# Minibinder design review: ribosomal protein uL30

The target is the large ribosomal subunit protein uL30 from an unclassified Methanothrix.

Target sequence: MFAVVRLRGEVNLRPEVKDTLAMLRIHRVNHCAVVGENHHYRGMIQKVKDYVAWGKIDDDTLAMLLEKRGRLSGNRRLTEQFLKENTPYRSFREFASAVNSGSASLTDYGIKPIFRLHPARGGLKTTKKTAGQGGDVGFREDLADLIKRMR

Starting binder sequence: GVSKKEAKKIAKAVLKELKKEDVSIYSGKATVKEFKKFLKEAYKEGVSPEEFRERVEGFVDDNAASLHKNLKKLMKDVEDLDLDDDDFDDDDQ

Predicted complex (target, then binder):
């Protein structure tokens, strides 16, 4: 799975960028979408690359997101009890592994594929440069570190 | 749980932050009536003030486009809302 974190909330976005952010359901800064690793999502991420930090998400990071920020479609907290009662999975880690491998889908169980994160602890370097240029946006191999500072 | 006074204060604070949002928010179609029903349900569940805030923020984010259009009415309606009212059809009044 890819995680896509919106870092810029600039006004006067180009229509194709606005439409793509809406399709990814990351309407606000600090929202994180978790999406599949297909050419369709990869194309969408490229259209918004100057506004997001993104990368592959590991099972541990996805489990942390589910535990700390997971919400059901009614905005109730996702709990391990909900998993045990409504899914074949017993823990956030087991469920995250299944979601990340494609064996399970968040929305099939009424779980929002969007996570509202806190602003990054310690702040951001700059949202005007990519991670490779010393900033925060674009593809990041260290995406887990950013997400952990935003939990 | 969250008190009536605190629940209303939280809801108004979240709506006030929505006022600051630009036109890039284009999601959701929840009505004023649905928002009021949501607030009553969350309040009656007896959740903590922190959990109440998280739920209101989530609902507002999911429905920011429609709620922004009705923001002035929403702010007034939240002030006057009876959170203990068991009647989920608010238009019968």
């Amino acid at each position: 799975m890819f995680a896509v974190v919106r870092l810029r909330g600039e006004v006067n976005l180009r229509p194709e960028v606005k439409d793509t952010l809406a399709m990814l359901r990351i309407h606000r800064v600090n929202h994180c979408a978790v999406v599949g690793e297909n050419h369709h999502y990869r194309g969408m991420i490229q259209k918004v690359k100057d506004y997001v930090a993104w990368g592959k998400i590991d099972d541990d990071t996805l489990a942390m997101l589910l535990e700390k920020r997971g919400r059901l479609s009614g905005n109730r907290r996702l709990t391990e009890q909900f998993l045990k009662e409504n899914t074949p999975y017993r823990s956030f880690r087991e469920f995250a592994s299944a979601v990340n491998s494609g064996s399970a889908s968040l929305t099939d169980y009424g779980i929002k594929p969007i996570f509202r994160l806190h602003p990054a602890r310690g702040g951001l370097k700059t949202t005007k440069k990519t991670a490779g240029q010393g900033g925060d946006v674009g593809f990041r191999e260290d995406l887990a570190d950013l997400i952990k500072r935003m939990r | 749980g969250v008190s009536k006074k605190e629940a209303k204060k939280i809801a108004k604070a979240v709506l006030k932050e929505l006022k600051k949002e630009d036109v890039s928010i284009y999601s959701g179609k929840a009505t004023v009536k649905e928002f009021k029903k949501f607030l009553k349900e969350a309040y009656k569940e007896g959740v903590s003030p922190e959990e109440f805030r998280e739920r209101v923020e989530g609902f507002v984010d999911d429905n920011a486009a429609s709620l922004h259009k009705n923001l002035k009415k929403l702010m007034k309606d939240v002030e006057d809302l009876d959170l203990d009212d068991d009647d989920f059809d608010d238009d019968d009044q």

All structures and binding outcomes here are computed predictions, not measurements.

## E54D+E57M+F59Y

The candidate E54D+E57M+F59Y underperforms the starting design in silico and is dropped. In the binder's third helix, Glu54 forms salt bridges with target Arg69 and Arg116, Glu57 also pairs with Arg116, and Phe59 grazes target Asn75. The candidate cannot be placed reliably on the target. Shortening one acid and removing another may weaken the arginine pairing, but no single replacement can be blamed.

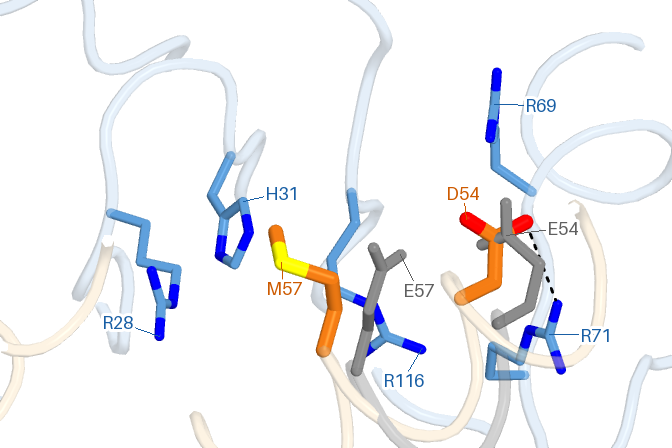
E54D+E57M near target Arg69 and Arg116, with old side chains in gray, new ones in orange and target residues in blue. Only one of the repeated predictions is pictured each time, with dashes for its possible hydrogen bonds; the text goes by what most predictions agree on, which may be fewer bonds.

## F59I

With F59I, predicted affinity decreases, so the starting design remains the incumbent. Binder Phe59 has only marginal contact with target Asn75, yet isoleucine leaves the binding mode uncertain. The ring may support the binder's own fold, although the contacts do not establish this.

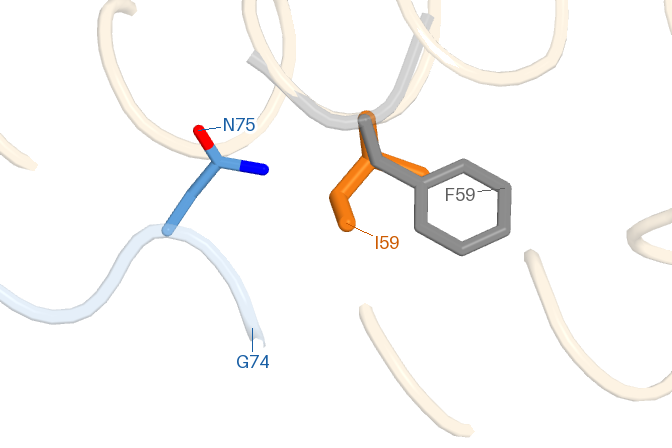
F59I beside target Gly74 and Asn75.

## E57Q

E57Q leaves predicted affinity essentially unchanged and is not kept. The neutral amide gives up the salt bridge and packing with target Arg116 and only brushes target Arg28. Binder Glu21 and Asp61 also stop resting against Arg28. In this background, the charge at position 57 appears dispensable.

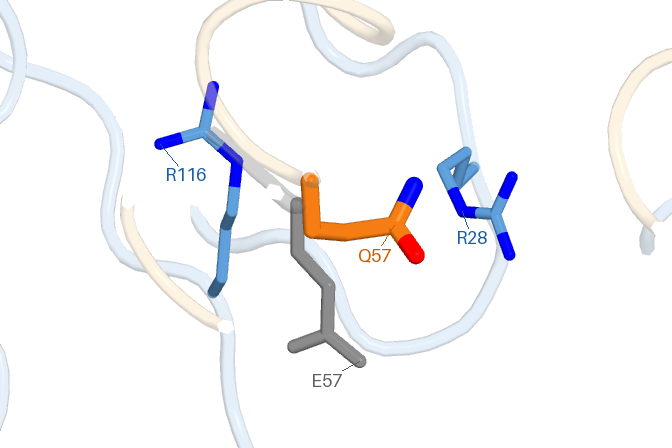
E57Q with target Arg28 and Arg116.

## F38Y

F38Y outperforms the starting design in silico and becomes the incumbent. In the binder's second helix, Phe38 scarcely reaches target Gly74, whereas tyrosine hydrogen-bonds to that loop residue's backbone. The added hydroxyl plausibly satisfies an exposed backbone group, outweighing the lost packing between binder Asp61 and target Arg28.

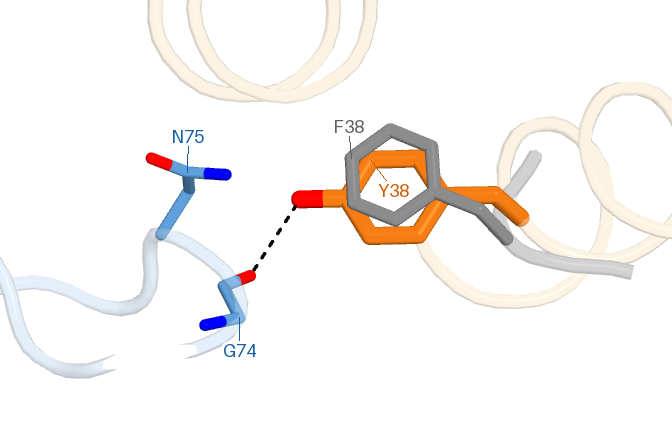
F38Y beside target Gly74 and Asn75.

## E45D

The E45D candidate ties with the incumbent in silico and is set aside. Either acid at this second-helix position forms a salt bridge with target Arg76, which suggests that the pairing tolerates a shorter side chain. Binder Asp61 regains its packing against target Arg28, without evident benefit.

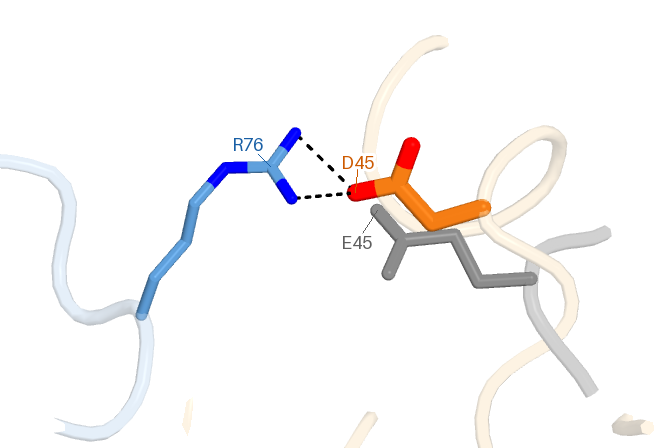
E45D with target Arg76.

## E51Y

Predicted affinity decreases sharply with E51Y, and the incumbent stands. Glu51, in the binder's third helix, forms a salt bridge with target Arg71, and with tyrosine there, no dependable complex emerges. A bulky neutral ring is probably a poor substitute for a carboxylate beside this arginine-rich loop.

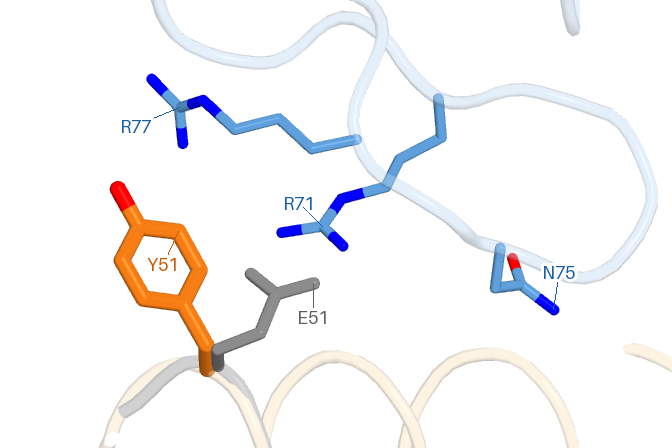
E51Y laid onto the earlier design's pose, near target Arg71, Asn75 and Arg77.

## G1Q+E21W+E45D

Together, G1Q+E21W+E45D increase predicted affinity, and all three enter the incumbent. Binder position 1 has no persistent target contact before or after. In a binder loop, Trp21 lies against target Arg28 where Glu21 formed a salt bridge, while Asp45 preserves the pairing with target Arg76. Elsewhere, binder Glu54 gains a backbone hydrogen bond to target Arg116, and binder Asp61 trades its salt bridges with Arg28 and Arg116 for a hydrogen bond to target His27.

An indole suits the flat, charged end of arginine, and E45D alone is neutral, so E21W is a plausible contributor. It is never tested alone, however, and the credit belongs to the combination.

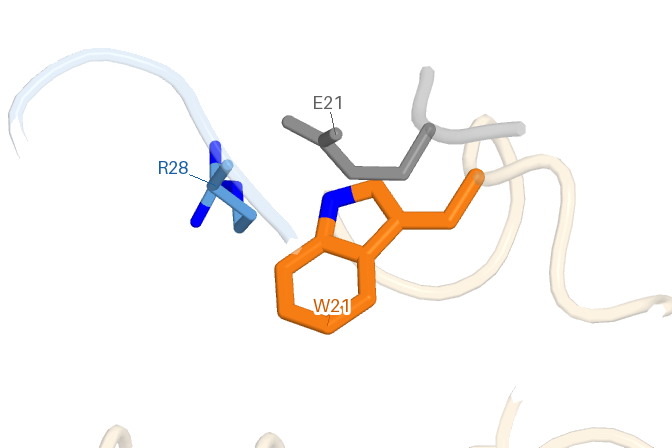
E21W with target Arg28.

## E57Q with Trp21 present

On this incumbent, E57Q underperforms in silico and is discarded. Glutamine again surrenders the salt bridge and packing with target Arg116, now settling against target Arg28, and binder Asp61 loses its hydrogen bond to target His27. The replacement may cost more here because Asp61 no longer pairs with Arg116 in the incumbent.

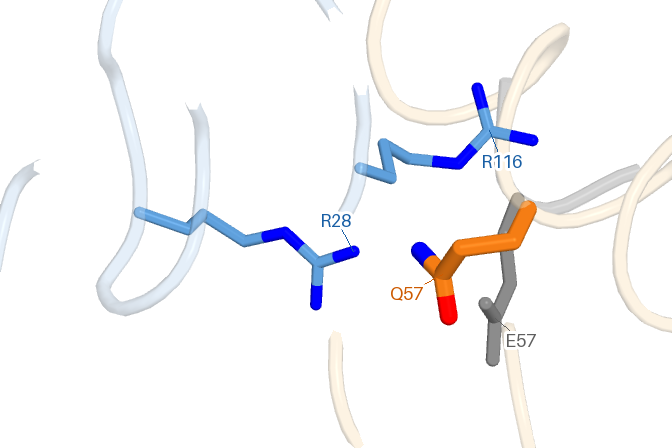
E57Q near target Arg28 and Arg116.

## L18M

Predicted affinity increases with L18M, which is carried forward. Neither leucine nor methionine at this position in the binder's first helix keeps a steady hold on the target, so the contacts do not explain the gain. Methionine's flexibility might improve packing within the binder.

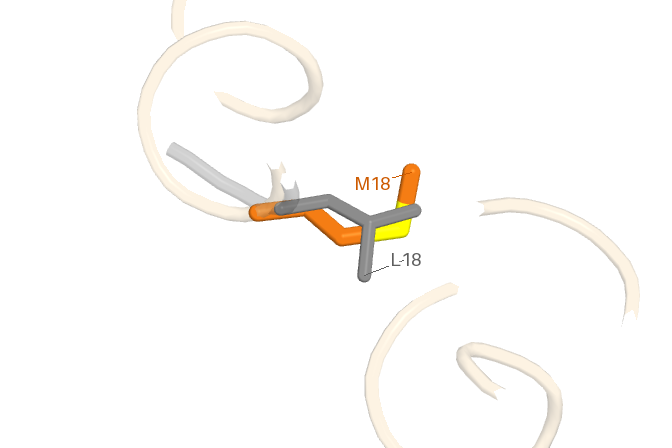
L18M, with no target residue close enough to be drawn.

## E57Q with Met18 present

This time E57Q decreases predicted affinity steeply, and glutamate stays. Binder Glu57 now only skims target Arg116, whereas Gln57 lies against both it and target Arg28. Binder Asp61 regains a salt bridge with Arg28 but loses its hydrogen bond and packing with target His27. Both unfavorable E57Q candidates lose that hydrogen bond, which suggests that an indirect effect outweighs any added packing.

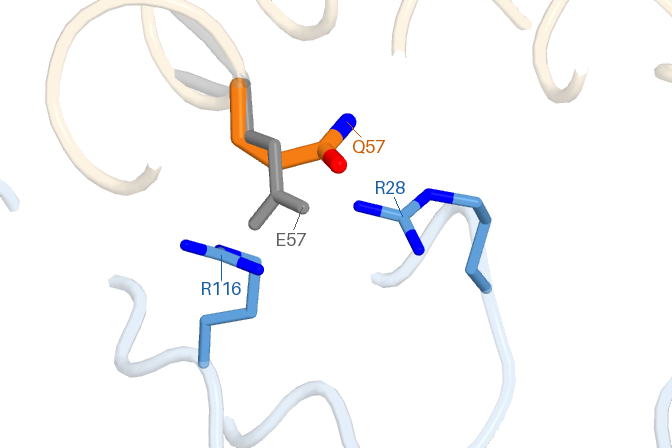
E57Q alongside target Arg28 and Arg116.

## S24T

S24T makes no appreciable difference in silico and is not adopted. Binder loop residue Ser24 makes glancing contact with target Lys18, and threonine forms a hydrogen bond to it. Such a bond may gain little over the lysine's interactions with water.

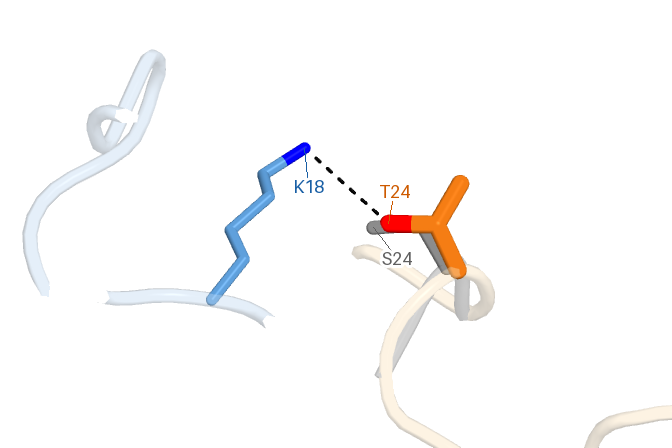
S24T with target Lys18.

## Y26L+E54R+E57L

The candidate Y26L+E54R+E57L underperforms by a wide margin in silico and is rejected. In the incumbent, loop residue Tyr26 rests against target His27 and Arg28, Glu54 pairs with target Arg69 and Arg116, and Glu57 lightly contacts Arg116. The candidate has no trustworthy placement. Charge reversal at position 54 probably repels those arginines, but its effect cannot be separated from those of the two leucines.

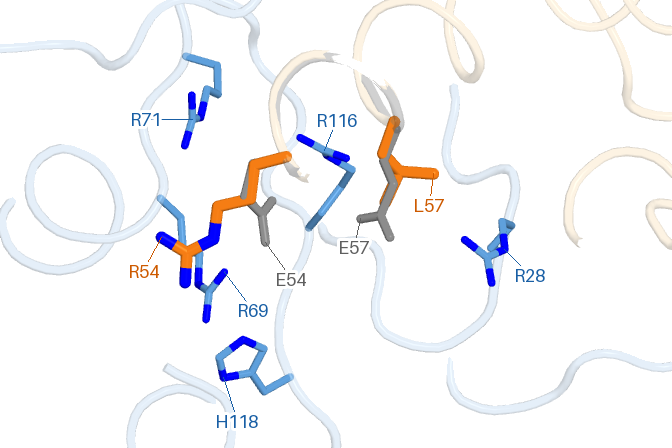
E54R+E57L laid onto the earlier design's pose, near target Arg28, Arg69 and Arg116.

## D62Y

D62Y brings a large decrease in predicted affinity, leaving the incumbent in place. Asp62, in the binder's third helix, hydrogen-bonds to target Asn75 and forms a salt bridge with target Lys112. With tyrosine, the arrangement of the complex is unresolved. Lost charge or added bulk could be responsible.

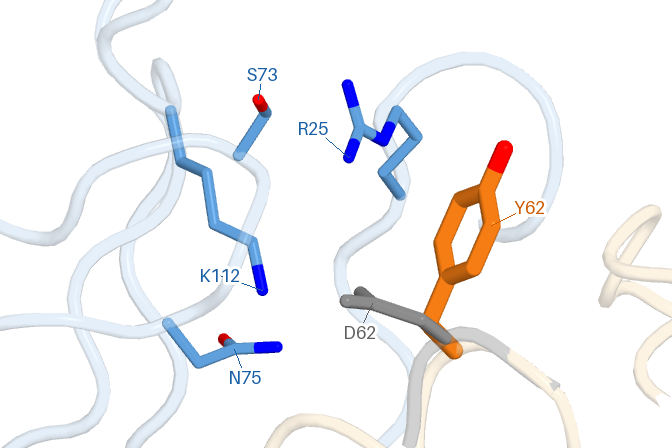
D62Y laid onto the earlier design's pose, near target Asn75 and Lys112.

## D62L

With D62L, the candidate also underperforms heavily in silico and is dropped. Leucine can reproduce neither the hydrogen bond to target Asn75 nor the salt bridge with target Lys112, and the binding mode is again uncertain. Since leucine is nearer to aspartate in size, the missing carboxylate is the likelier explanation for both results.

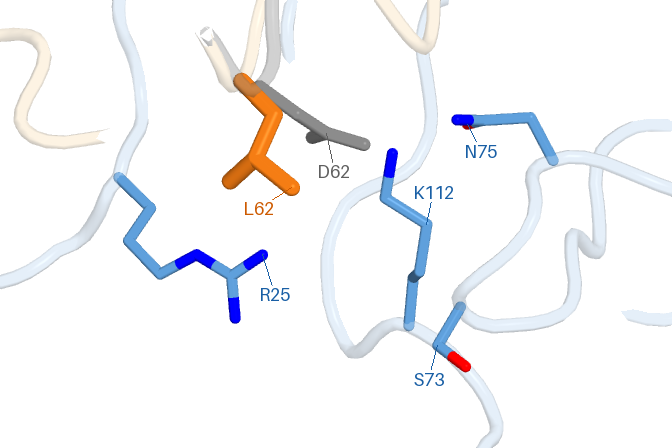
D62L laid onto the earlier design's pose, near target Asn75 and Lys112.

## D22N+Y38E+F59M

Predicted affinity decreases greatly with D22N+Y38E+F59M, and none of these replacements is kept. In the binder loop, Asn22 still touches target Lys18 but lacks the salt bridge of Asp22. Binder Glu38 has no lasting target contact, forfeiting the bond from Tyr38 to the target's Gly74 backbone, while Met59 grazes target Asn75 as Phe59 does. Binder Ile25 loses its packing with target His27, and binder Arg55 comes to lie against target Arg76. The lost polar contacts are plausible causes, though their shares are unknown.

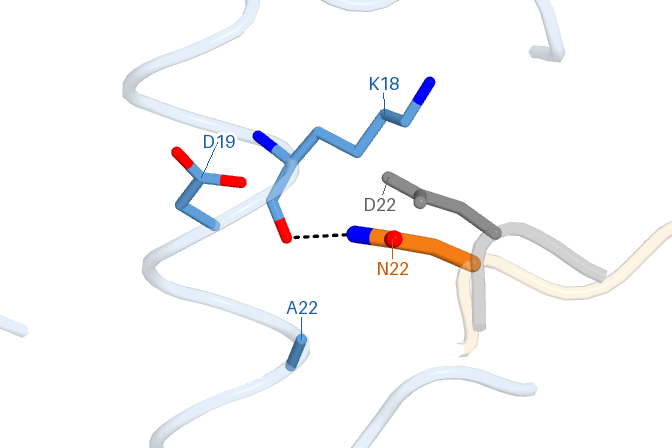
D22N with the old binder laid onto the new pose, near target Lys18, Asp19 and Ala22.

## E57Y

E57Y performs about as well as the incumbent in silico and does not displace it. Tyrosine lies against target Arg116, which Glu57 hardly reaches. However, binder Arg53 now sits close to that like-charged residue, binder Glu54 loses its backbone hydrogen bond to it, and binder Asp61 loses its packing with target His27 while keeping the hydrogen bond. The gains and losses may cancel.

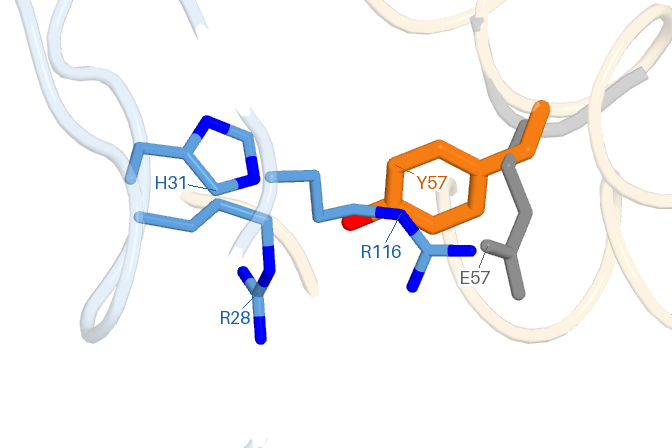
E57Y with target Arg28, His31 and Arg116.

## The final design: G1Q+L18M+E21W+F38Y+E45D

The best design overall is the incumbent established by L18M. It far outperforms the starting design in silico, and its interface is predicted with confidence.

Final binder sequence: QVSKKEAKKIAKAVLKEMKKWDVSIYSGKATVKEFKKYLKEAYKDGVSPEEFRERVEGFVDDNAASLHKNLKKLMKDVEDLDLDDDDFDDDDQ

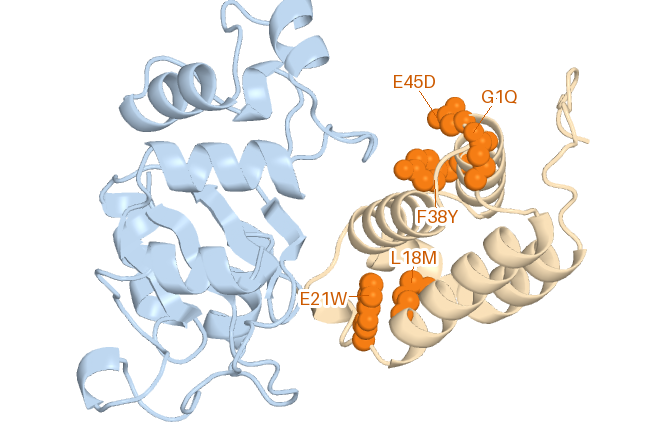
The final complex, with the target in pale blue, the binder in pale orange and side chains that differ from the start as orange spheres.

## What this target wants from a binder

The predictions favor acidic side chains facing the target's basic surface. The clearest cases are binder Glu51 against target Arg71, and binder Asp62 against target Asn75 and Lys112. Binder Glu54 pairs with target Arg69 and Arg116, and binder Asp22 with target Lys18, although both are tested only in combinations. Either acid at binder position 45 serves target Arg76.

Around these charges, the predictions favor tyrosine at binder position 38, reaching the target's Gly74 backbone, and methionine at binder position 18, for reasons the contacts leave open. The binder loop offers aromatic and nonpolar packing: Trp21 meets target Arg28, Ile25 meets target Lys18, Ala22 and His27, and Tyr26 meets His27 and Arg28. None of these loop residues is tested alone. The hydrogen bond from binder Asp61 to target His27 also appears worth preserving.

The predictions disfavor tyrosine at binder position 51, tyrosine or leucine at 62, isoleucine at 59 and, probably, a positive charge at 54. Position 57 tolerates tyrosine, but glutamine goes from harmless to very costly as the binder changes, so a neutral replacement needs checking again in each new background.